Side-chain choices in a minibinder for a staphylococcal DUF771 protein

How can a small protein cover exposed hydrocarbon side chains while satisfying the charged and polar groups around them? That is the problem posed by this site on the DUF771 domain-containing protein from Staphylococcus. Its helices present leucines and isoleucines beside acidic and basic residues, and its loops add aromatic rings and backbone hydrogen-bonding groups.

Target sequence: MIDLVNLDALNKLIDSRILEKLTENIDKEEISTWWDIDDLKRECKKGRQWCIDMLNYPPFKEELKELNIVYYPTANREGYSMIADKMKEWLVKNHSRIRASARTFRAN

Starting binder sequence: SRRERHRLRFMIQNAEQEIPELKKEIAKNKKLLKGTSSPAEREEIQQIIILLFMTLGRLMEIKGKLEEELEETIAEEEKEEAEEEQ

All structures and outcomes here are computer predictions, with binding judged by how a model scores the interface and nothing measured.

The 86-residue binder meets the target with two helices. In helix 1, binder F10 sits among target I26, W34, Y71 and their neighbours, while binder Q13 hydrogen bonds to a loop backbone. Helix 2 lies along target L10, I14, I18 and L22. Swaps always name binder residues, and each mutant is built on, and compared with, the best design so far.

Mutant 1. Problem: What does M11F/Q47V do, with one swap in each helix? Solution: Predicted affinity is far lower, so the starting design stays. Binder M11 originally rests against target T23, and binder Q47 touches target M1 and hydrogen bonds to its backbone. The mutant cannot be placed reliably on the target. A rigid ring may fit poorly where flexible methionine sat, but neither swap is tested alone.

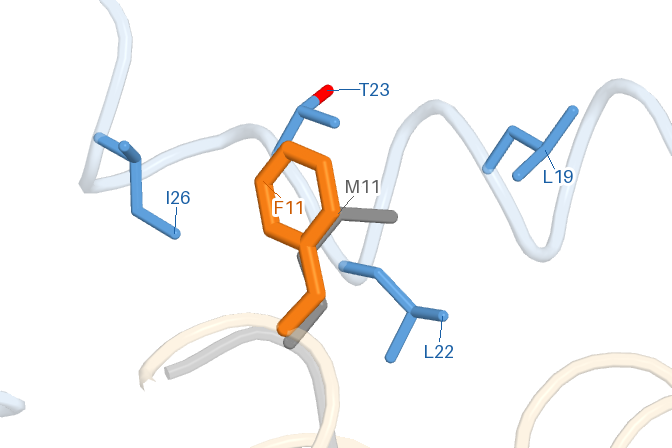
M11F beside target L19, L22, T23 and I26, with the old side chain gray, the new one orange and target residues blue. Dashes in these pictures mark polar contacts in a single prediction; the description keeps to bonds found in a majority of the models.

Mutant 2. Problem: How does R9Q/Q47A fare? Solution: It comes out ahead in the prediction, and both swaps are carried forward. In helix 1, Q9 keeps arginine's contact with target Y71 but loses the hydrogen bond to target S81. A47 gives up target M1, and binder N14 loses its hydrogen bond to target N68. These losses do not explain the gain.

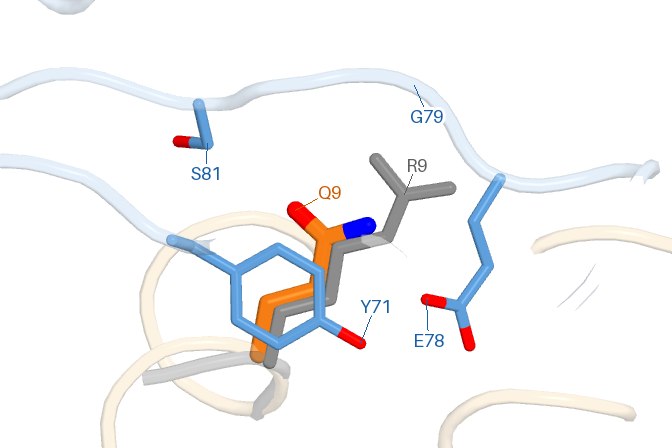
R9Q with target Y71, E78, G79 and S81.

Mutant 3. Problem: What happens when E18D shortens an acidic side chain in helix 1? Solution: The predicted effect is strongly negative, and E18 stays. The glutamate lies against target K21, whereas the aspartate mutant yields no dependable binding geometry. Since the charge is unchanged, the extra methylene probably matters, whether for reach or for glutamate's greater tendency to form a helix.

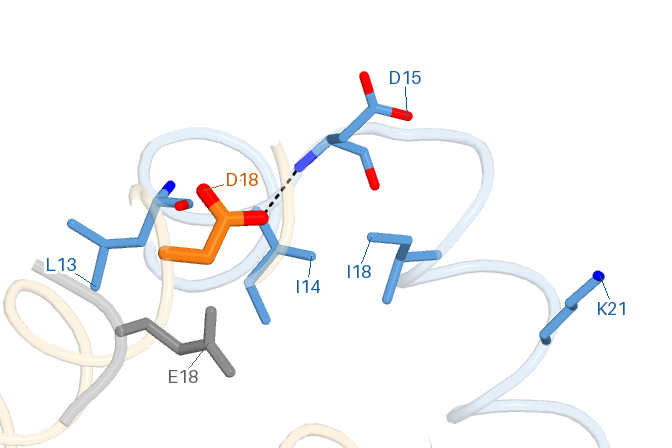
E18D with target L13, I14, D15, I18 and K21.

Mutant 4. Problem: F10Y adds a hydroxyl to a ring in helix 1; what follows? Solution: The mutant is inferior by the score and is set aside. Y10 still meets target I26, W34, N68 and I83, but loses target I69, V70, Y71 and S81. Binder M11 gains a contact with target L22. A polar tip may be hard to accommodate in this largely nonpolar patch.

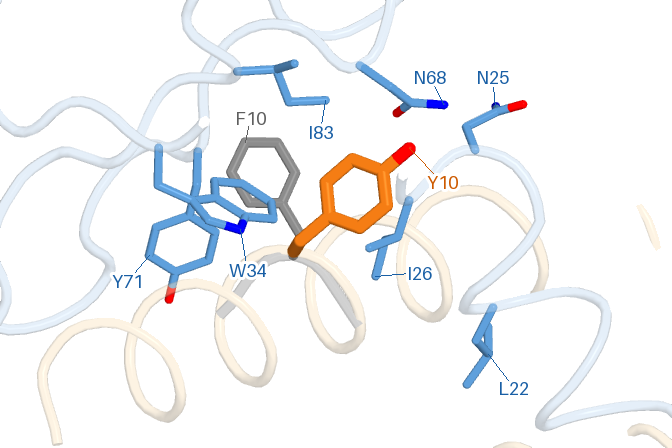
F10Y among target I26, W34, N68, Y71 and I83.

Mutant 5. Problem: How does M54I, a branched side chain in helix 2, compare? Solution: Predicted affinity is about the same, and M54 is retained. Methionine spans target L10 and I14, while isoleucine reaches only I14. The contact with target L10 therefore seems dispensable when a nonpolar side chain still covers I14.

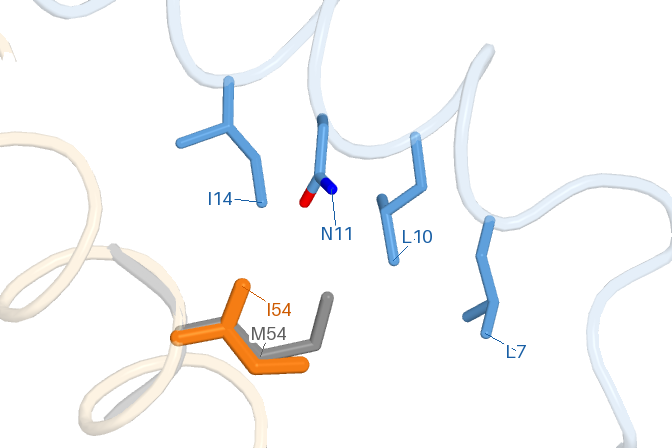
M54I near target L7, L10, N11 and I14.

Mutant 6. Problem: What is the result of M11R/E78A? Solution: It comes out far behind in the prediction, and neither swap is kept. R11 preserves the contact with target T23 and adds a salt bridge to target D27, while binder N14 regains its hydrogen bond to target N68. In helix 2, A78 loses the salt bridge that binder E78 makes with target R77. That loss, or a charge placed near nonpolar target residues, could be responsible; the pair does not separate them.

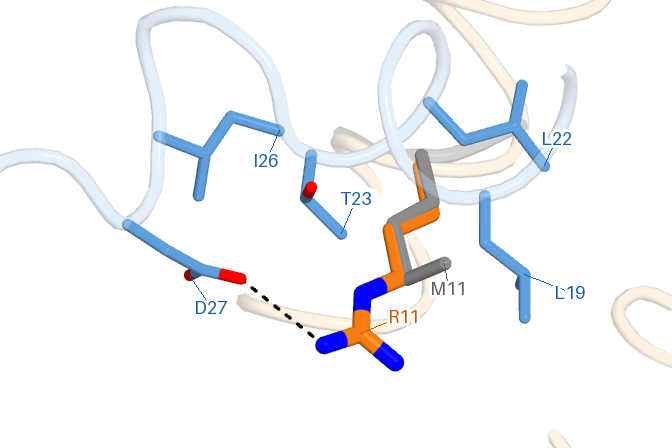
M11R with target L19, L22, T23, I26 and D27.

Mutant 7. Problem: What if F10R replaces the ring with a long, charged side chain? Solution: Predicted affinity is lower, so the swap is dropped. Of phenylalanine's target partners, R10 keeps only I26 and Y71. Binder Q9 also leaves target Y71, although binder I74 now touches target E78. As with tyrosine, the likely cost is a polar group in a patch better suited to hydrocarbon.

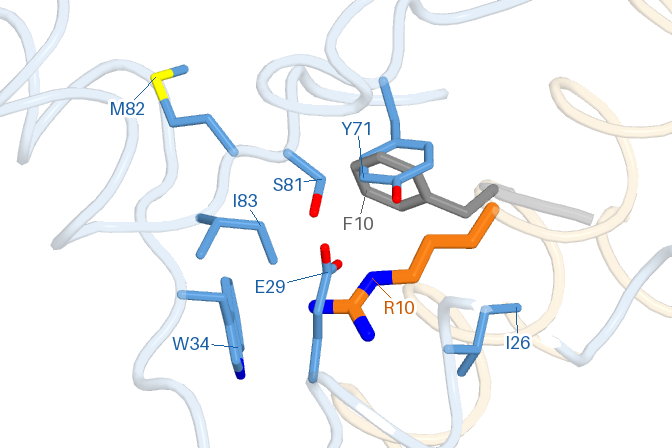
F10R among target I26, E29, W34, Y71 and I83.

Mutant 8. Problem: Where does R2K/Q13H, both in helix 1, rank? Solution: It is inferior by the score and is not kept. Binder R2 has no steady partner, whereas K2 forms a salt bridge with target D36. H13 stays against target K65 and Y71, but trades glutamine's hydrogen bonds to the backbone of target V70 and Y72 for bonds to target N68 and the K65 backbone. Binder N14 gains a hydrogen bond to target N25. Glutamine's fit to the loop may be worth more than these additions, though R2K could contribute to the decline.

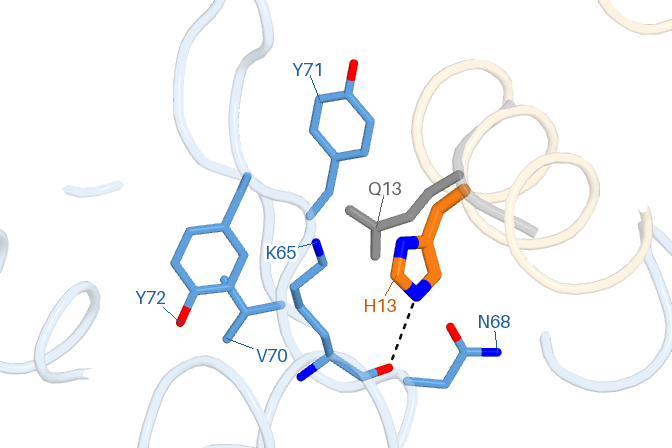
Q13H beside target K65, N68, V70, Y71 and Y72.

Mutant 9. Problem: What does E71H change in helix 2? Solution: The predicted effect is roughly neutral, and E71 stays. The glutamate forms a salt bridge with target R77, while histidine finds no lasting partner. This bridge seems to add little, perhaps because binder E78 also pairs with that arginine.

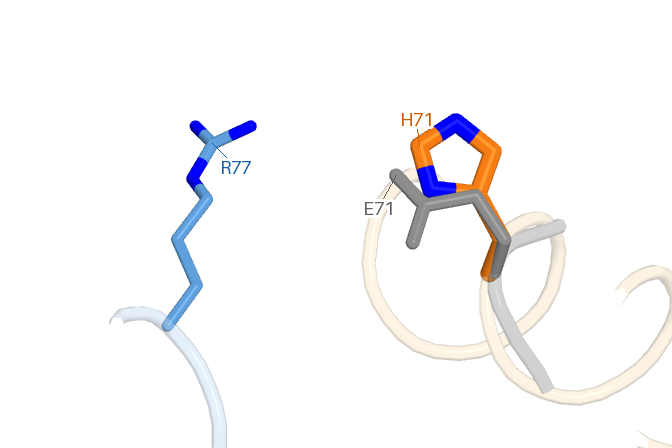
E71H next to target R77.

Mutant 10. Problem: How does A15M, a longer nonpolar side chain in helix 1, perform? Solution: It comes out behind in the prediction, so alanine remains. Both side chains touch target L22, but with methionine present, binder L59 loses its own contact with that leucine. The larger residue may be displacing a neighbour from a space already well filled.

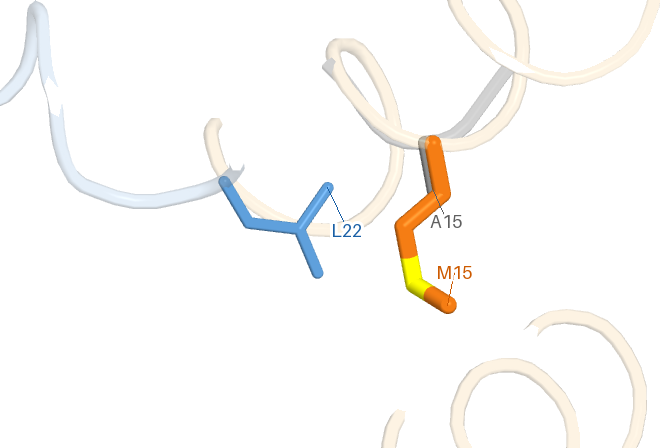
A15M next to target L22.

Mutant 11. Problem: What follows from E67M in helix 2? Solution: Predicted affinity is higher, and M67 joins the best design so far. Neither side chain makes a steady contact with the target. Elsewhere, binder R3 gains contact with target I31, and binder H6 and N14 gain hydrogen bonds to target W34 and N68, respectively. Binder R7 loses its salt bridge to target D27, binder F10 its contact with target S81, and binder Q17 its bond to the target K65 backbone. The benefit appears indirect, and these mixed changes do not identify its cause.

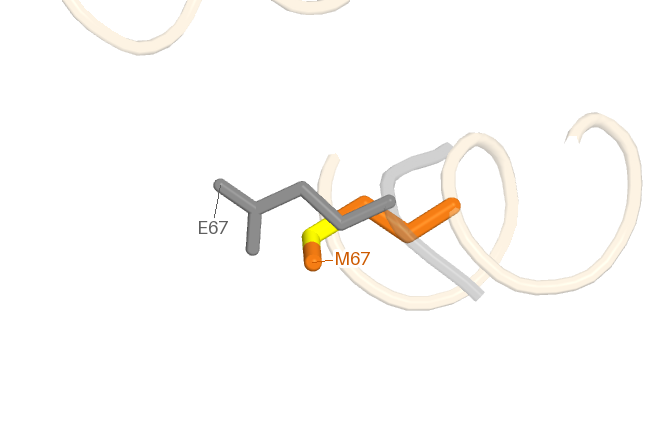
E67M, with no target residue close enough to be drawn.

Mutant 12. Problem: How does Q9F/T55V, which makes two polar positions nonpolar, compare? Solution: It is far inferior by the score, and both swaps are discarded. F9 touches target Y71 as glutamine does. In helix 2, V55 keeps target I14 but loses threonine's contact with target I18. Binder L51 and R3 also leave target I14 and I31, respectively, while binder N14 gains a hydrogen bond to target N25. Looser seating of helix 2 is a plausible cause, but either swap could produce it.

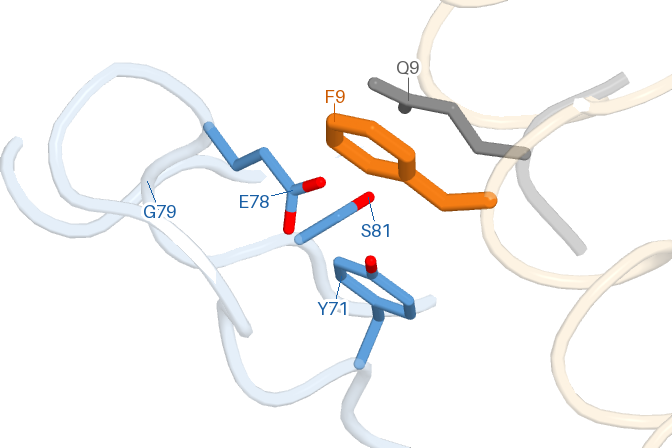
Q9F with target Y71, E78, G79 and S81.

Mutant 13. Problem: What happens when A47Q restores the starting residue? Solution: The two designs come out about level in the prediction, and A47 is kept. Neither residue engages the target steadily here. Binder R3 loses contact with target I31, and binder H6 its hydrogen bond to target S81, at no clear cost. This suggests that R9Q supplies the gain in mutant 2, although the background now includes M67.

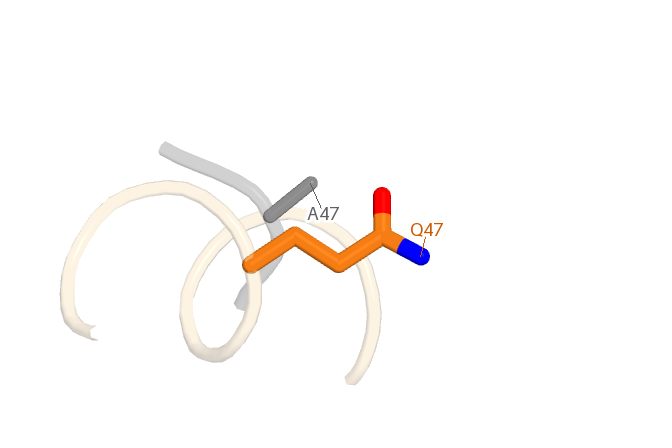
A47Q, with no target residue near enough to show.

Mutant 14. Problem: What does F10I do by exchanging the ring for a branched hydrocarbon? Solution: The predicted effect is positive, and I10 is carried forward. It keeps target I26 and Y71, adds W34, and gives up N68, I69, V70 and I83. Binder Q9 now touches target E78 and hydrogen bonds to it and to target S81. Binder H6 loses its hydrogen bonds to target W34 and S81, and binder R3 leaves target I31. Together with the tyrosine and arginine mutants, this suggests that a compact, nonpolar fit matters more than touching many residues.

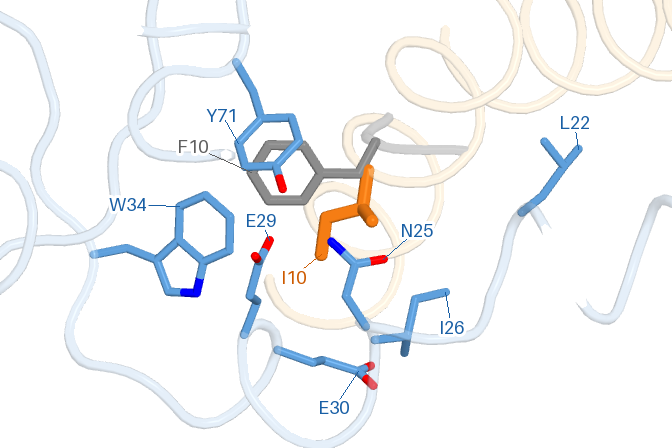
F10I among target L22, I26, E30, W34 and Y71.

Mutant 15. Problem: Where does L51R/L70H, replacing two leucines in helix 2, rank? Solution: Predicted affinity is far lower, and both leucines stay. Binder L51 rests on target I14, whereas R51 has no steady partner. Position 70 moves from target A75 to target E78, which histidine touches and hydrogen bonds. In helix 1, binder H6 and Q9 gain hydrogen bonds, but binder R7 and M11 both leave target I26. Lost nonpolar coverage probably outweighs the new polar contacts, though each swap's share is unknown.

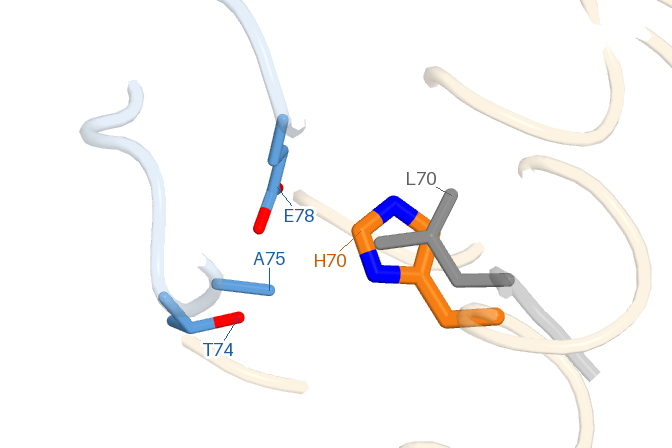
L70H near target T74, A75 and E78.

Mutant 16. Problem: What is the effect of R7A in helix 1? Solution: The mutant comes out far behind in the prediction, so arginine is retained. R7 lies against target I26, which alanine only grazes. Binder M11 also loses target I26, and binder L70 loses target A75. New polar contacts from binder H6, Q9 and E71 do not make up the difference. Arginine's long carbon chain may be what counts, since its salt bridge to target D27 is already absent.

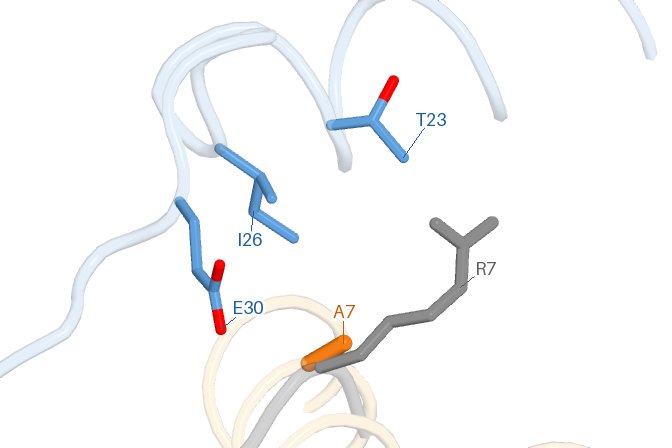
R7A beside target T23, I26 and E30.

Mutant 17. Problem: How does E18D fare now that the binder carries I10 and M67? Solution: The predicted effect is again strongly negative, and glutamate stays. Here E18 both lies against target K21 and forms a salt bridge with it, while the aspartate mutant gives no trustworthy model of the complex. The same result in two backgrounds suggests that negative charge alone is not enough at this position.

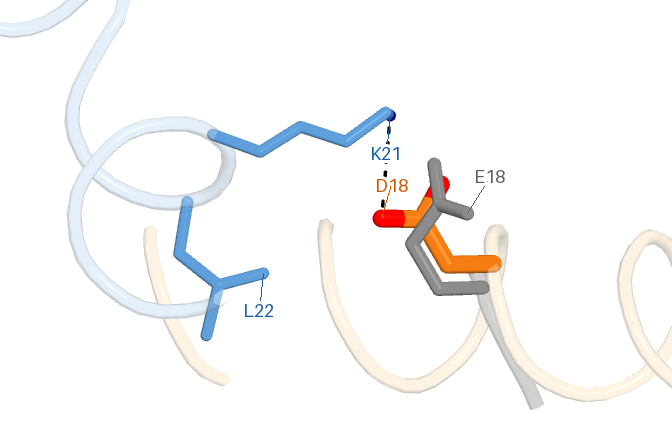
E18D beside target K21 and L22.

The best design overall is mutant 14, which carries R9Q/F10I/Q47A/E67M. Its predicted affinity is far higher than that of the start, and its interface is modelled with confidence.

Final binder sequence: SRRERHRLQIMIQNAEQEIPELKKEIAKNKKLLKGTSSPAEREEIQAIIILLFMTLGRLMEIKGKLMEELEETIAEEEKEEAEEEQ

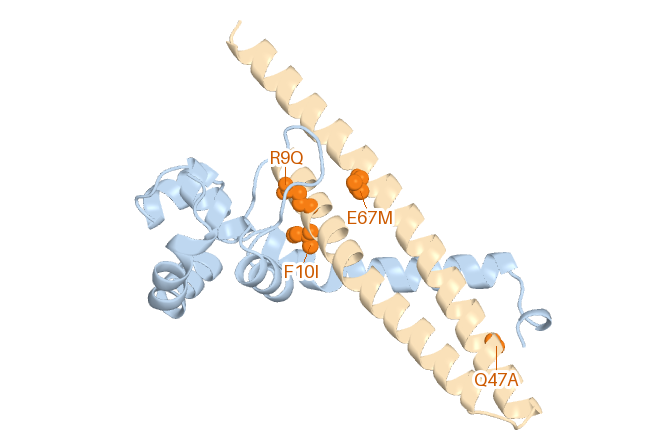
The whole final complex, with the target pale blue, the binder pale orange and side chains that differ from the start as orange spheres.

What does this target want from a binder? In helix 1, the predictions favor a compact hydrocarbon at position 10, facing target I26, W34 and Y71: isoleucine ranks above phenylalanine, and tyrosine and arginine below it. They also favor the length of R7 against target I26, a small A15 against target L22, and E18 reaching target K21. Evidence from paired swaps, which is less certain, supports glutamine at position 9, flexible M11 on target L22, T23 and I26, and Q13 bonding to the loop backbone.

In helix 2, the favored design covers target L10, I14, I18 and L22 with binder L51, M54, T55, L59 and I62, places L70 on target A75, and pairs binder E78 with target R77. Binder positions 47, 54 and 71 tolerate the single swaps tried, and methionine is preferred to glutamate at 67 without steady target contact. The predictions argue against shortening residues 7 or 18, enlarging residue 15, adding a polar group at 10, and trading nonpolar coverage for extra hydrogen bonds or salt bridges.